User: The target is a DUF177 domain-containing protein from Bacteroidales: MPKGRSLLELSFGREFFDSFGNSEVLDADLKAVLHVDNHSLTVDVACEISGSVTVECDRCLEDLEIPVETSFEESYAPQTDELDLSQDIYDYILVSLPMQRVHPDGGCNGETIKYLSK

The starting design is a 63-residue minibinder: NLEKRKKKLYKEGLEMLKMMLFHLYFYIQYNGDEYLMANFQEITKSFLKMFRKMMRSIHKMMN

Backbone model:
């Protein structure tokens, strides 16, 4: 990694989540913007994550697209010239997802809703 | 082998954290605390940061 400040842009699809063994995320379209400040002994990272993921709606079981807007700041002391942020990015995305995953009122599949209400 | 054990412990700990946050979310919702609900994302990030710090310490002790 170069010394000083850098700006990086990374993109993440479903394969990113598959690599962590995640079966909840059916699809993803995410971008991470990283502000990296390399001080040689420590590396400060500010990461802004935006986009969306697709999960199964908890009510109707159809696809639900969830917007993702989160960020984190971390400091690292890497042992090598390489810094892998994949786990950090994954973890912060994962905890940012809402606990209730349902379409807004009237957005669920009408066929499935009729079944569930009976 | 050691690295595999570290990854397994991290994964299990993360699942416990997610379960705790799940229960905390519904507890806050049940009590109708609008301030805590509006700040829930920041609360989850704070817990994740503390979790990660704890795991780094535990992994260091495993060496």

Where do they meet?

Advisor: Two binder helices lie against a target helix bearing acidic Asp88 and Asp91, then Tyr92, Leu94 and Val95. The target's Met99 and Gln100, in a loop, and Ser71 and Glu74, in a strand, extend the site. All structures and binding effects here are computed, not measured. Each round mutates the best design so far, the template, which changes only when a variant outranks it.

User: The binder's Tyr25, in helix 1, rests against target Met99 and Gln100. What does Tyr25→Met do?

Advisor: It is predicted to be deleterious. No reliable binding pose emerges, suggesting that a flexible chain cannot replace the broad ring against this loop.

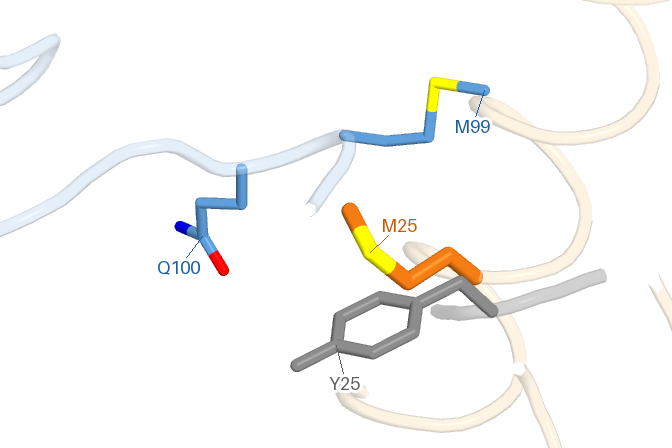
Tyr25→Met, with the old side chain gray, the new one orange, and target Met99 and Gln100 blue. In every panel, a dashed line is a polar contact in that particular model; some don't hold up in repeat predictions, and the text doesn't count them.

User: Arg52, in helix 2, forms salt bridges with target Glu74, Asp88 and Asp91. What about Arg52→Ala?

Advisor: The variant is expected to be a weaker binder. Its placement becomes uncertain, probably because alanine offers those acids no countercharge.

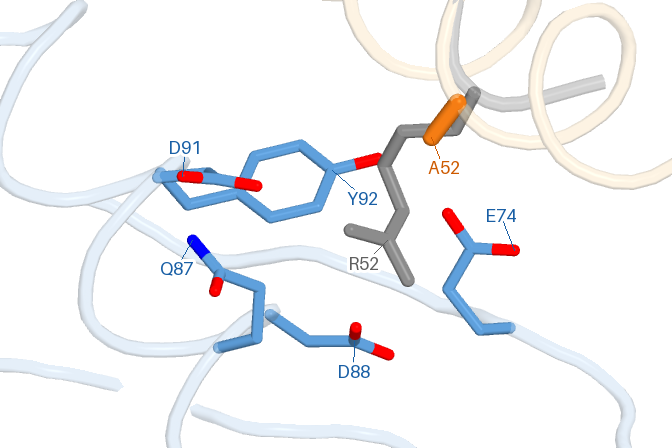
Arg52→Ala laid onto the template's pose, near target Glu74, Asp88 and Asp91.

User: And Leu14→Ile, where the helix 1 leucine only grazes target Asp91?

Advisor: That is predicted to be neutral, so leucine stays. Isoleucine sits against Asp91, but such similar side chains may be interchangeable here.

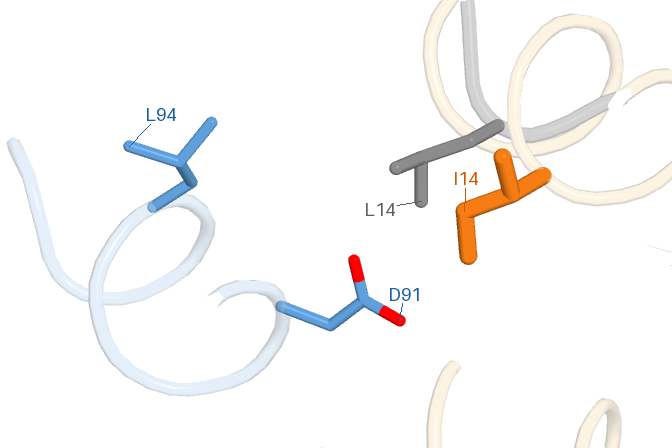
Leu14→Ile beside target Asp91 and Leu94.

User: Tyr10, in helix 1, lies against target Gln87 and hydrogen-bonds to Asp91. How does Tyr10→Lys fare?

Advisor: It is less likely to bind, by the model. No dependable pose appears; positive charge seemingly cannot substitute for the ring and hydroxyl, even beside an acid.

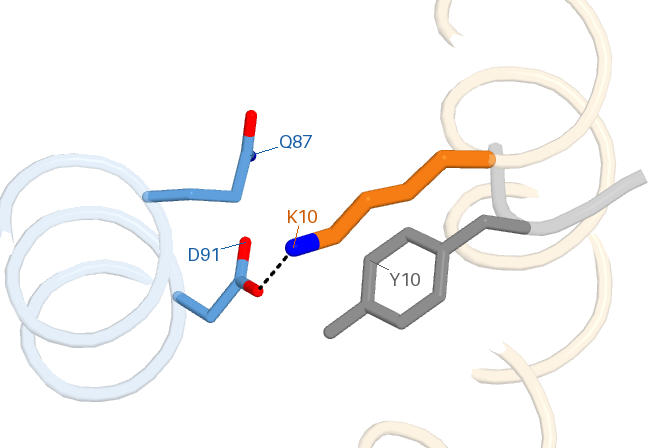
Tyr10→Lys near target Gln87 and Asp91.

User: Gln29, in helix 1, hydrogen-bonds to target Gln100. What about Gln29→Leu?

Advisor: Predicted binding is about the same, and the template stands. Leucine hardly reaches Gln100, so that hydrogen bond probably contributes little.

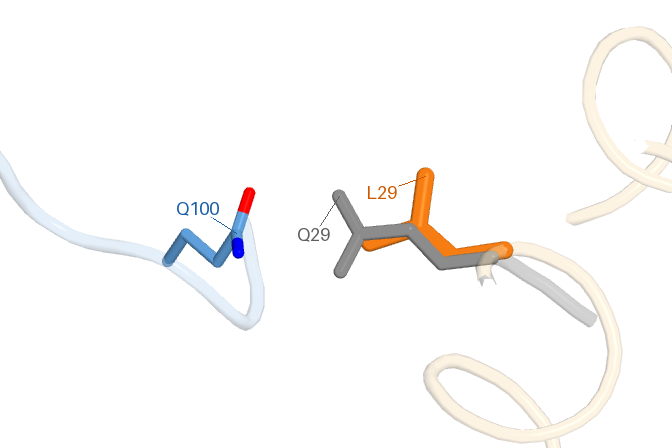
Gln29→Leu next to target Gln100.

User: Thr44, in helix 2, just brushes target Val95. What happens with Thr44→Lys?

Advisor: The mutation is predicted to be beneficial and enters the template. Lys44 lies against Val95 and hydrogen-bonds to the target backbone at Val95 and Leu97, while binder Gln41 gains a bond to the Ser96 backbone. Lysine's length likely brings its amine to carbonyls that threonine cannot reach.

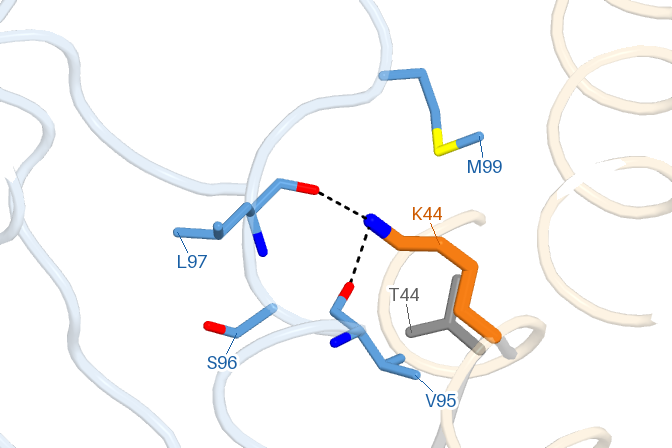
Thr44→Lys with target Val95, Ser96 and Leu97.

User: Then what of Gln41→Lys, changing that helix 2 glutamine bonded to target Ser96?

Advisor: It is predicted to be neutral and is not kept. Lysine still touches Ser96 but bonds to the target's Glu69 backbone instead, plausibly an even trade.

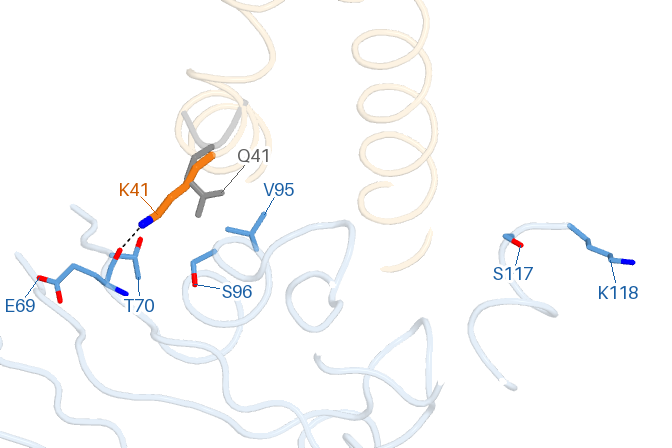
Gln41→Lys near target Glu69 and Ser96.

User: Tyr10 bonds to target Asp91, and Lys44 to the target backbone. What about Tyr10→Phe + Lys44→His?

Advisor: This pair is far less likely to bind, by the model, which finds no convincing pose. Losing the hydroxyl or lysine's reach could each matter; this round cannot separate them.

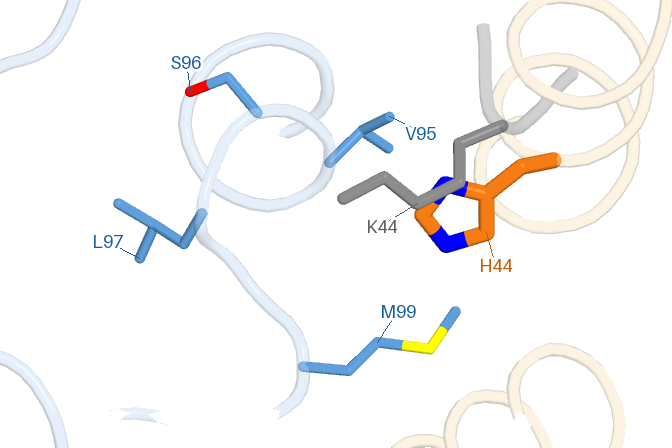
Lys44→His beside target Val95 and Leu97.

User: Leu48, in helix 2, nestles among target Asp91, Tyr92 and Val95. How does Leu48→Trp do?

Advisor: A much weaker binder is expected. The complex has no trustworthy arrangement, probably because the bulky indole overfills a space suited to leucine.

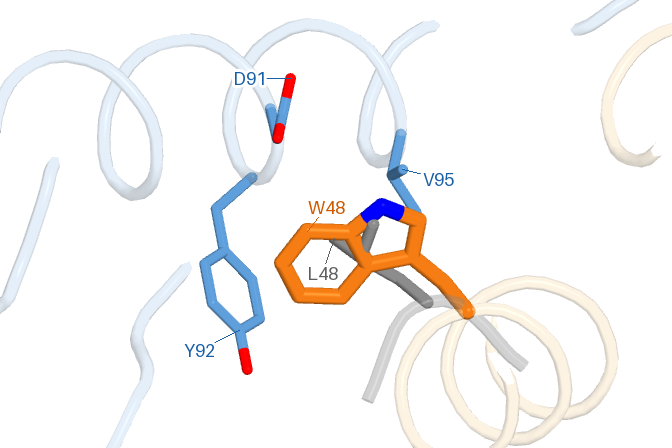
Leu48→Trp among target Asp91, Tyr92 and Val95.

User: And Lys44→Ile, at the lysine bonded to the backbone of target Val95 and Leu97?

Advisor: It is predicted to be strongly deleterious, with no reliable pose. Isoleucine's side chain cannot donate hydrogen bonds, supporting the idea that this position needs a long polar donor.

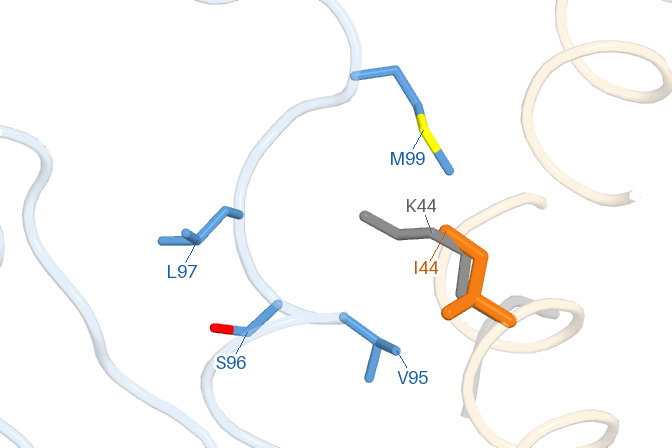
Lys44→Ile near target Val95 and Leu97.

User: Phe40, in helix 2, leans on target Met99. What does Phe40→Tyr do?

Advisor: By the model, binding becomes less likely. Tyrosine still meets Met99, while binder Tyr10 loses its packing against target Asp91. The contacts do not explain that distant change.

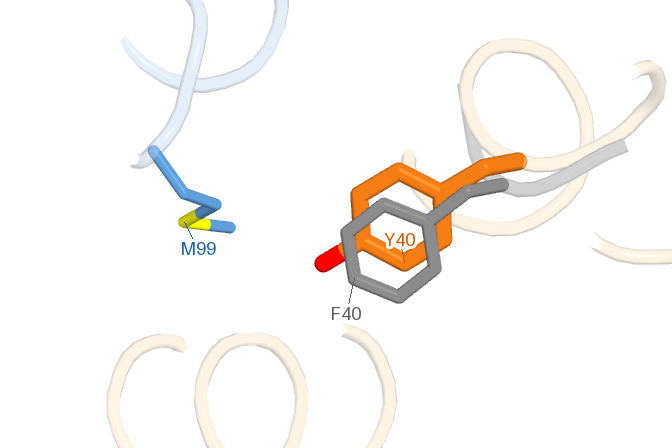
Phe40→Tyr beside target Met99.

User: In this template, Tyr25 covers target Met99 and Gln100 and hydrogen-bonds to the latter. What about Tyr25→Ile?

Advisor: The variant is expected to be a far weaker binder. Isoleucine makes no lasting contact, and binder Phe40 loses Met99 too. As with methionine, hydrophobicity without the ring seems insufficient.

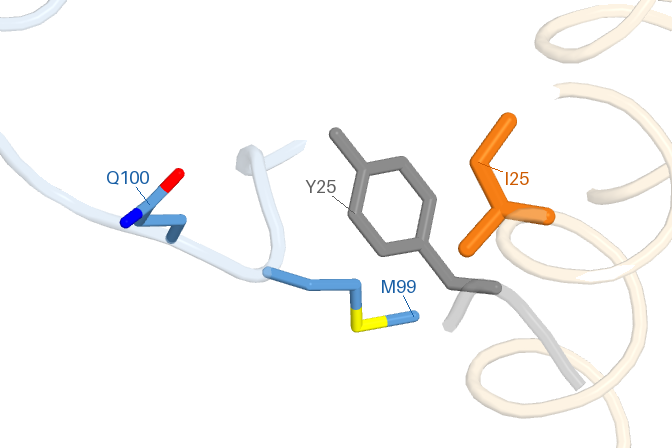
Tyr25→Ile with target Met99 and Gln100.

User: Leu21, in helix 1, lightly touches target Met99. And Leu21→Arg?

Advisor: That is predicted to be highly deleterious. The binder finds no definite placement, perhaps because arginine brings charge into a nonpolar patch.

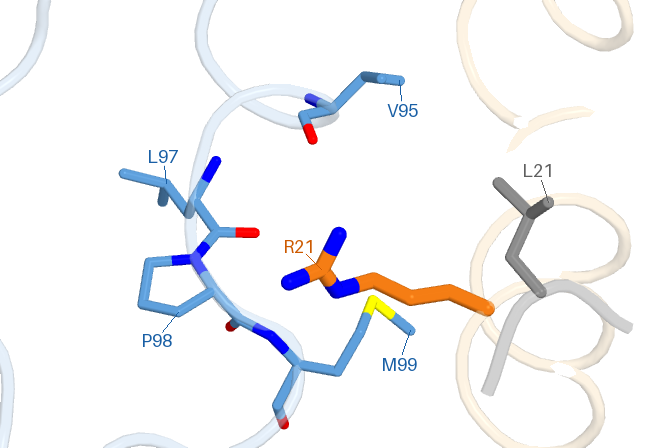
Leu21→Arg overlaid on the template's pose, near target Val95 and Met99.

User: Neighboring Phe22 rests on target Met99, which Leu21 skims. What comes of Leu21→Phe + Phe22→Lys?

Advisor: This variant is more likely to bind, by the model, and becomes the template. Phe21 grazes target Val95 and Met99, Lys22 keeps the Met99 contact, and binder Gln41 gains a bond to the target's Leu97 backbone. A larger hydrophobe at 21 may fit better, but neither mutation can be credited alone.

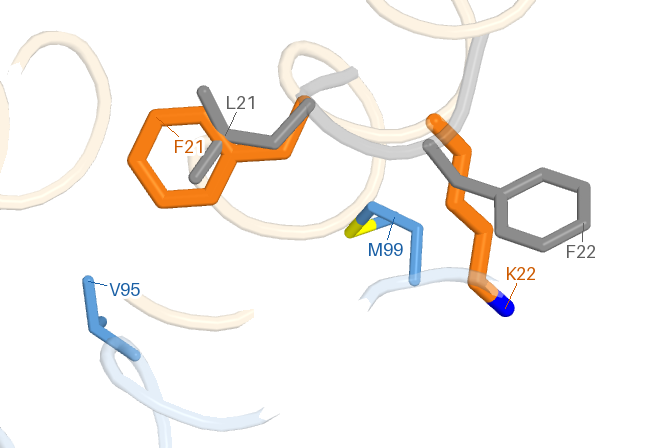
Leu21→Phe + Phe22→Lys beside target Val95 and Met99.

User: Arg52 now touches target Tyr92 and pairs with Asp88 and Asp91. What about Arg52→Glu?

Advisor: Much weaker binding is expected. No credible pose remains, consistent with repulsion between glutamate and the aspartates.

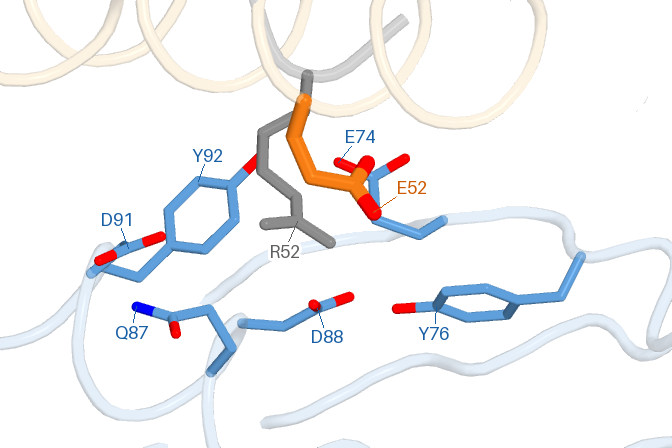
Arg52→Glu superimposed on the template's pose, near target Asp88, Asp91 and Tyr92.

User: Lys49, in helix 2, hydrogen-bonds to the target's Glu73 backbone. How does Lys49→Tyr fare?

Advisor: It is predicted to be deleterious. Tyrosine leans on target Glu74 instead, which probably does not repay losing the bond and a positive charge beside this acidic strand.

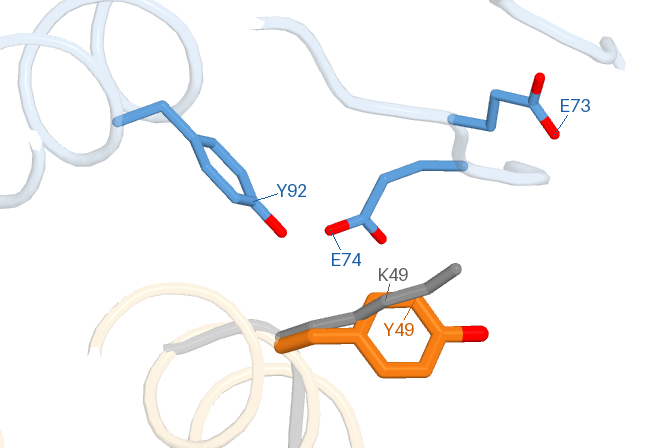
Lys49→Tyr near target Glu73, Glu74 and Tyr92.

User: And Arg52→Lys, at the arginine paired with target Asp88 and Asp91?

Advisor: It is predicted to be strongly beneficial and is carried forward. Lysine keeps both salt bridges and also packs against target Asp91, while binder Phe21 settles onto target Val95. Its smaller charged tip may allow closer seating, though the contacts only partly explain so large a gain.

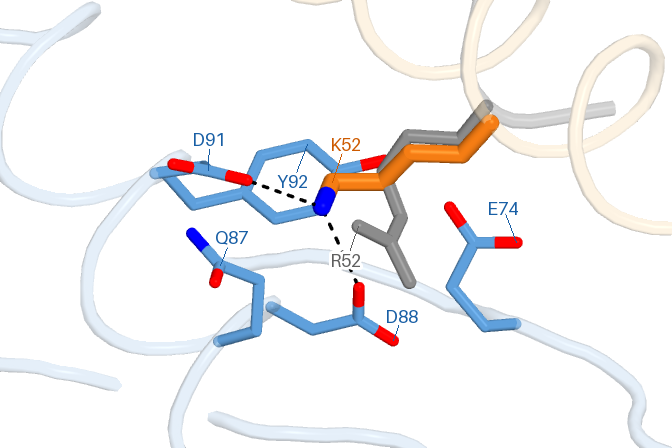
Arg52→Lys with target Asp88, Asp91 and Tyr92.

User: Lys18, in helix 1, has no consistent target contact in this template. What does Lys18→Leu do?

Advisor: A stronger binder is expected, and it becomes the template. Leu18 rests on target Leu94, binder Leu14 meets target Tyr90 and Asp91, and binder Tyr10 gains packing against Asp91. Meanwhile, binder Lys52 leaves target Tyr92, and binder Arg56 loses its salt bridge to target Glu74. Pairing two leucines plausibly seats helix 1 more snugly, outweighing those losses.

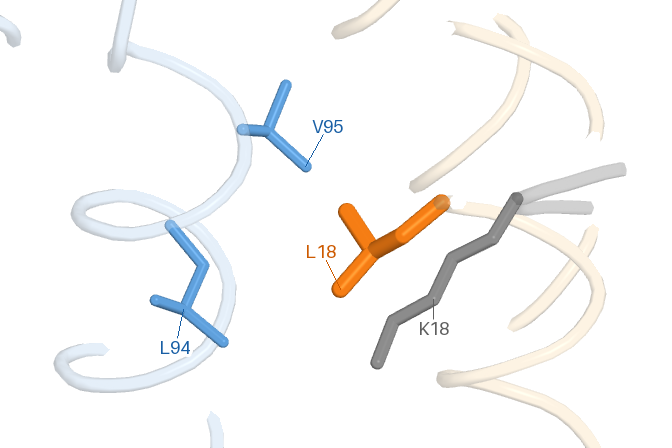
Lys18→Leu beside target Leu94 and Val95.

User: Lys11, in helix 1, skims target Phe20 and Gly21, and binder Lys49 now lies on target Tyr92. What about Lys11→Trp + Lys49→Tyr?

Advisor: That variant is less likely to bind, by the model. Trp11 finds no lasting partner, and Tyr49 shifts to target Glu74. Binder Lys22, Lys52 and Lys53 gain contacts with target Met99, Tyr92 and Glu74, respectively, but binder Leu14 loses target Tyr90. Lys49→Tyr was unfavorable alone on an earlier template, so it may contribute here; tryptophan's effect is unresolved.

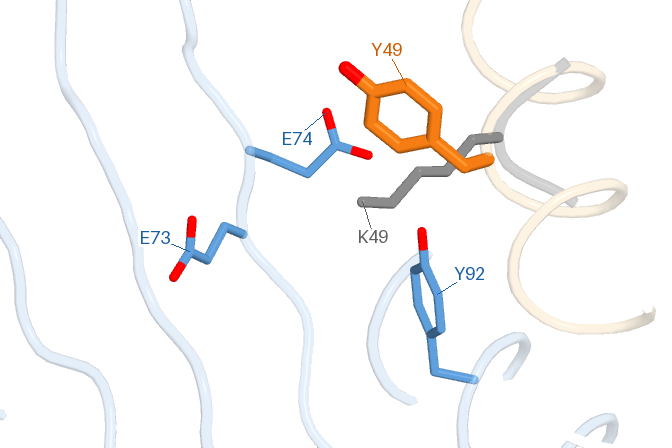
Lys49→Tyr beside target Glu73, Glu74 and Tyr92.

User: Which design ranks best overall?

Advisor: The one carrying Lys18→Leu + Leu21→Phe + Phe22→Lys + Thr44→Lys + Arg52→Lys. Its interface is confidently modelled, and it is expected to be a far stronger binder than the start.

Its sequence is: NLEKRKKKLYKEGLEMLLMMFKHLYFYIQYNGDEYLMANFQEIKKSFLKMFKKMMRSIHKMMN

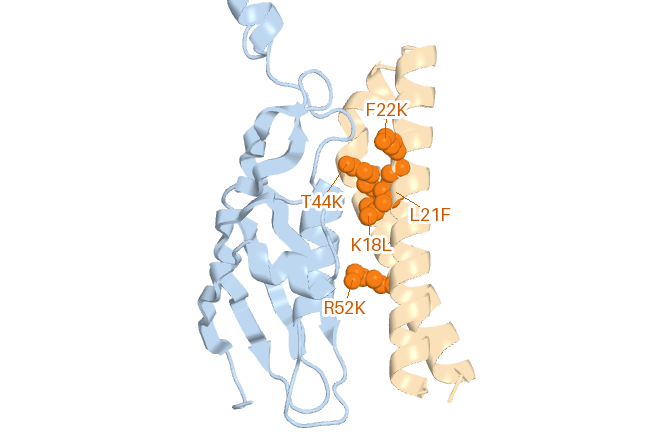
The whole final complex, with the target pale blue, the binder pale orange, and side chains that differ from the start as orange spheres.

User: What does this target want from a binder?

Advisor: On binder helix 2, the predictions favor positive charge at 52, lysine above arginine, facing target Asp88 and Asp91. They also favor a lysine at 44 reaching the target backbone at Val95 and Leu97, leucine at 48, phenylalanine at 40 and lysine at 49.

On helix 1, they favor tyrosines at 10 and 25, against target Asp91 and the Met99 loop respectively. Between them, nonpolar side chains at 14, 18 and 21 cover target Tyr90, Leu94 and Val95. Binder positions 29 and 41 appear more tolerant.

The predictions disfavor removing or reversing the charge at 52, tryptophan's bulk at 48, arginine at 21, isoleucine at 44, tyrosine at 40 or 49, and giving up the ring at 10 or 25.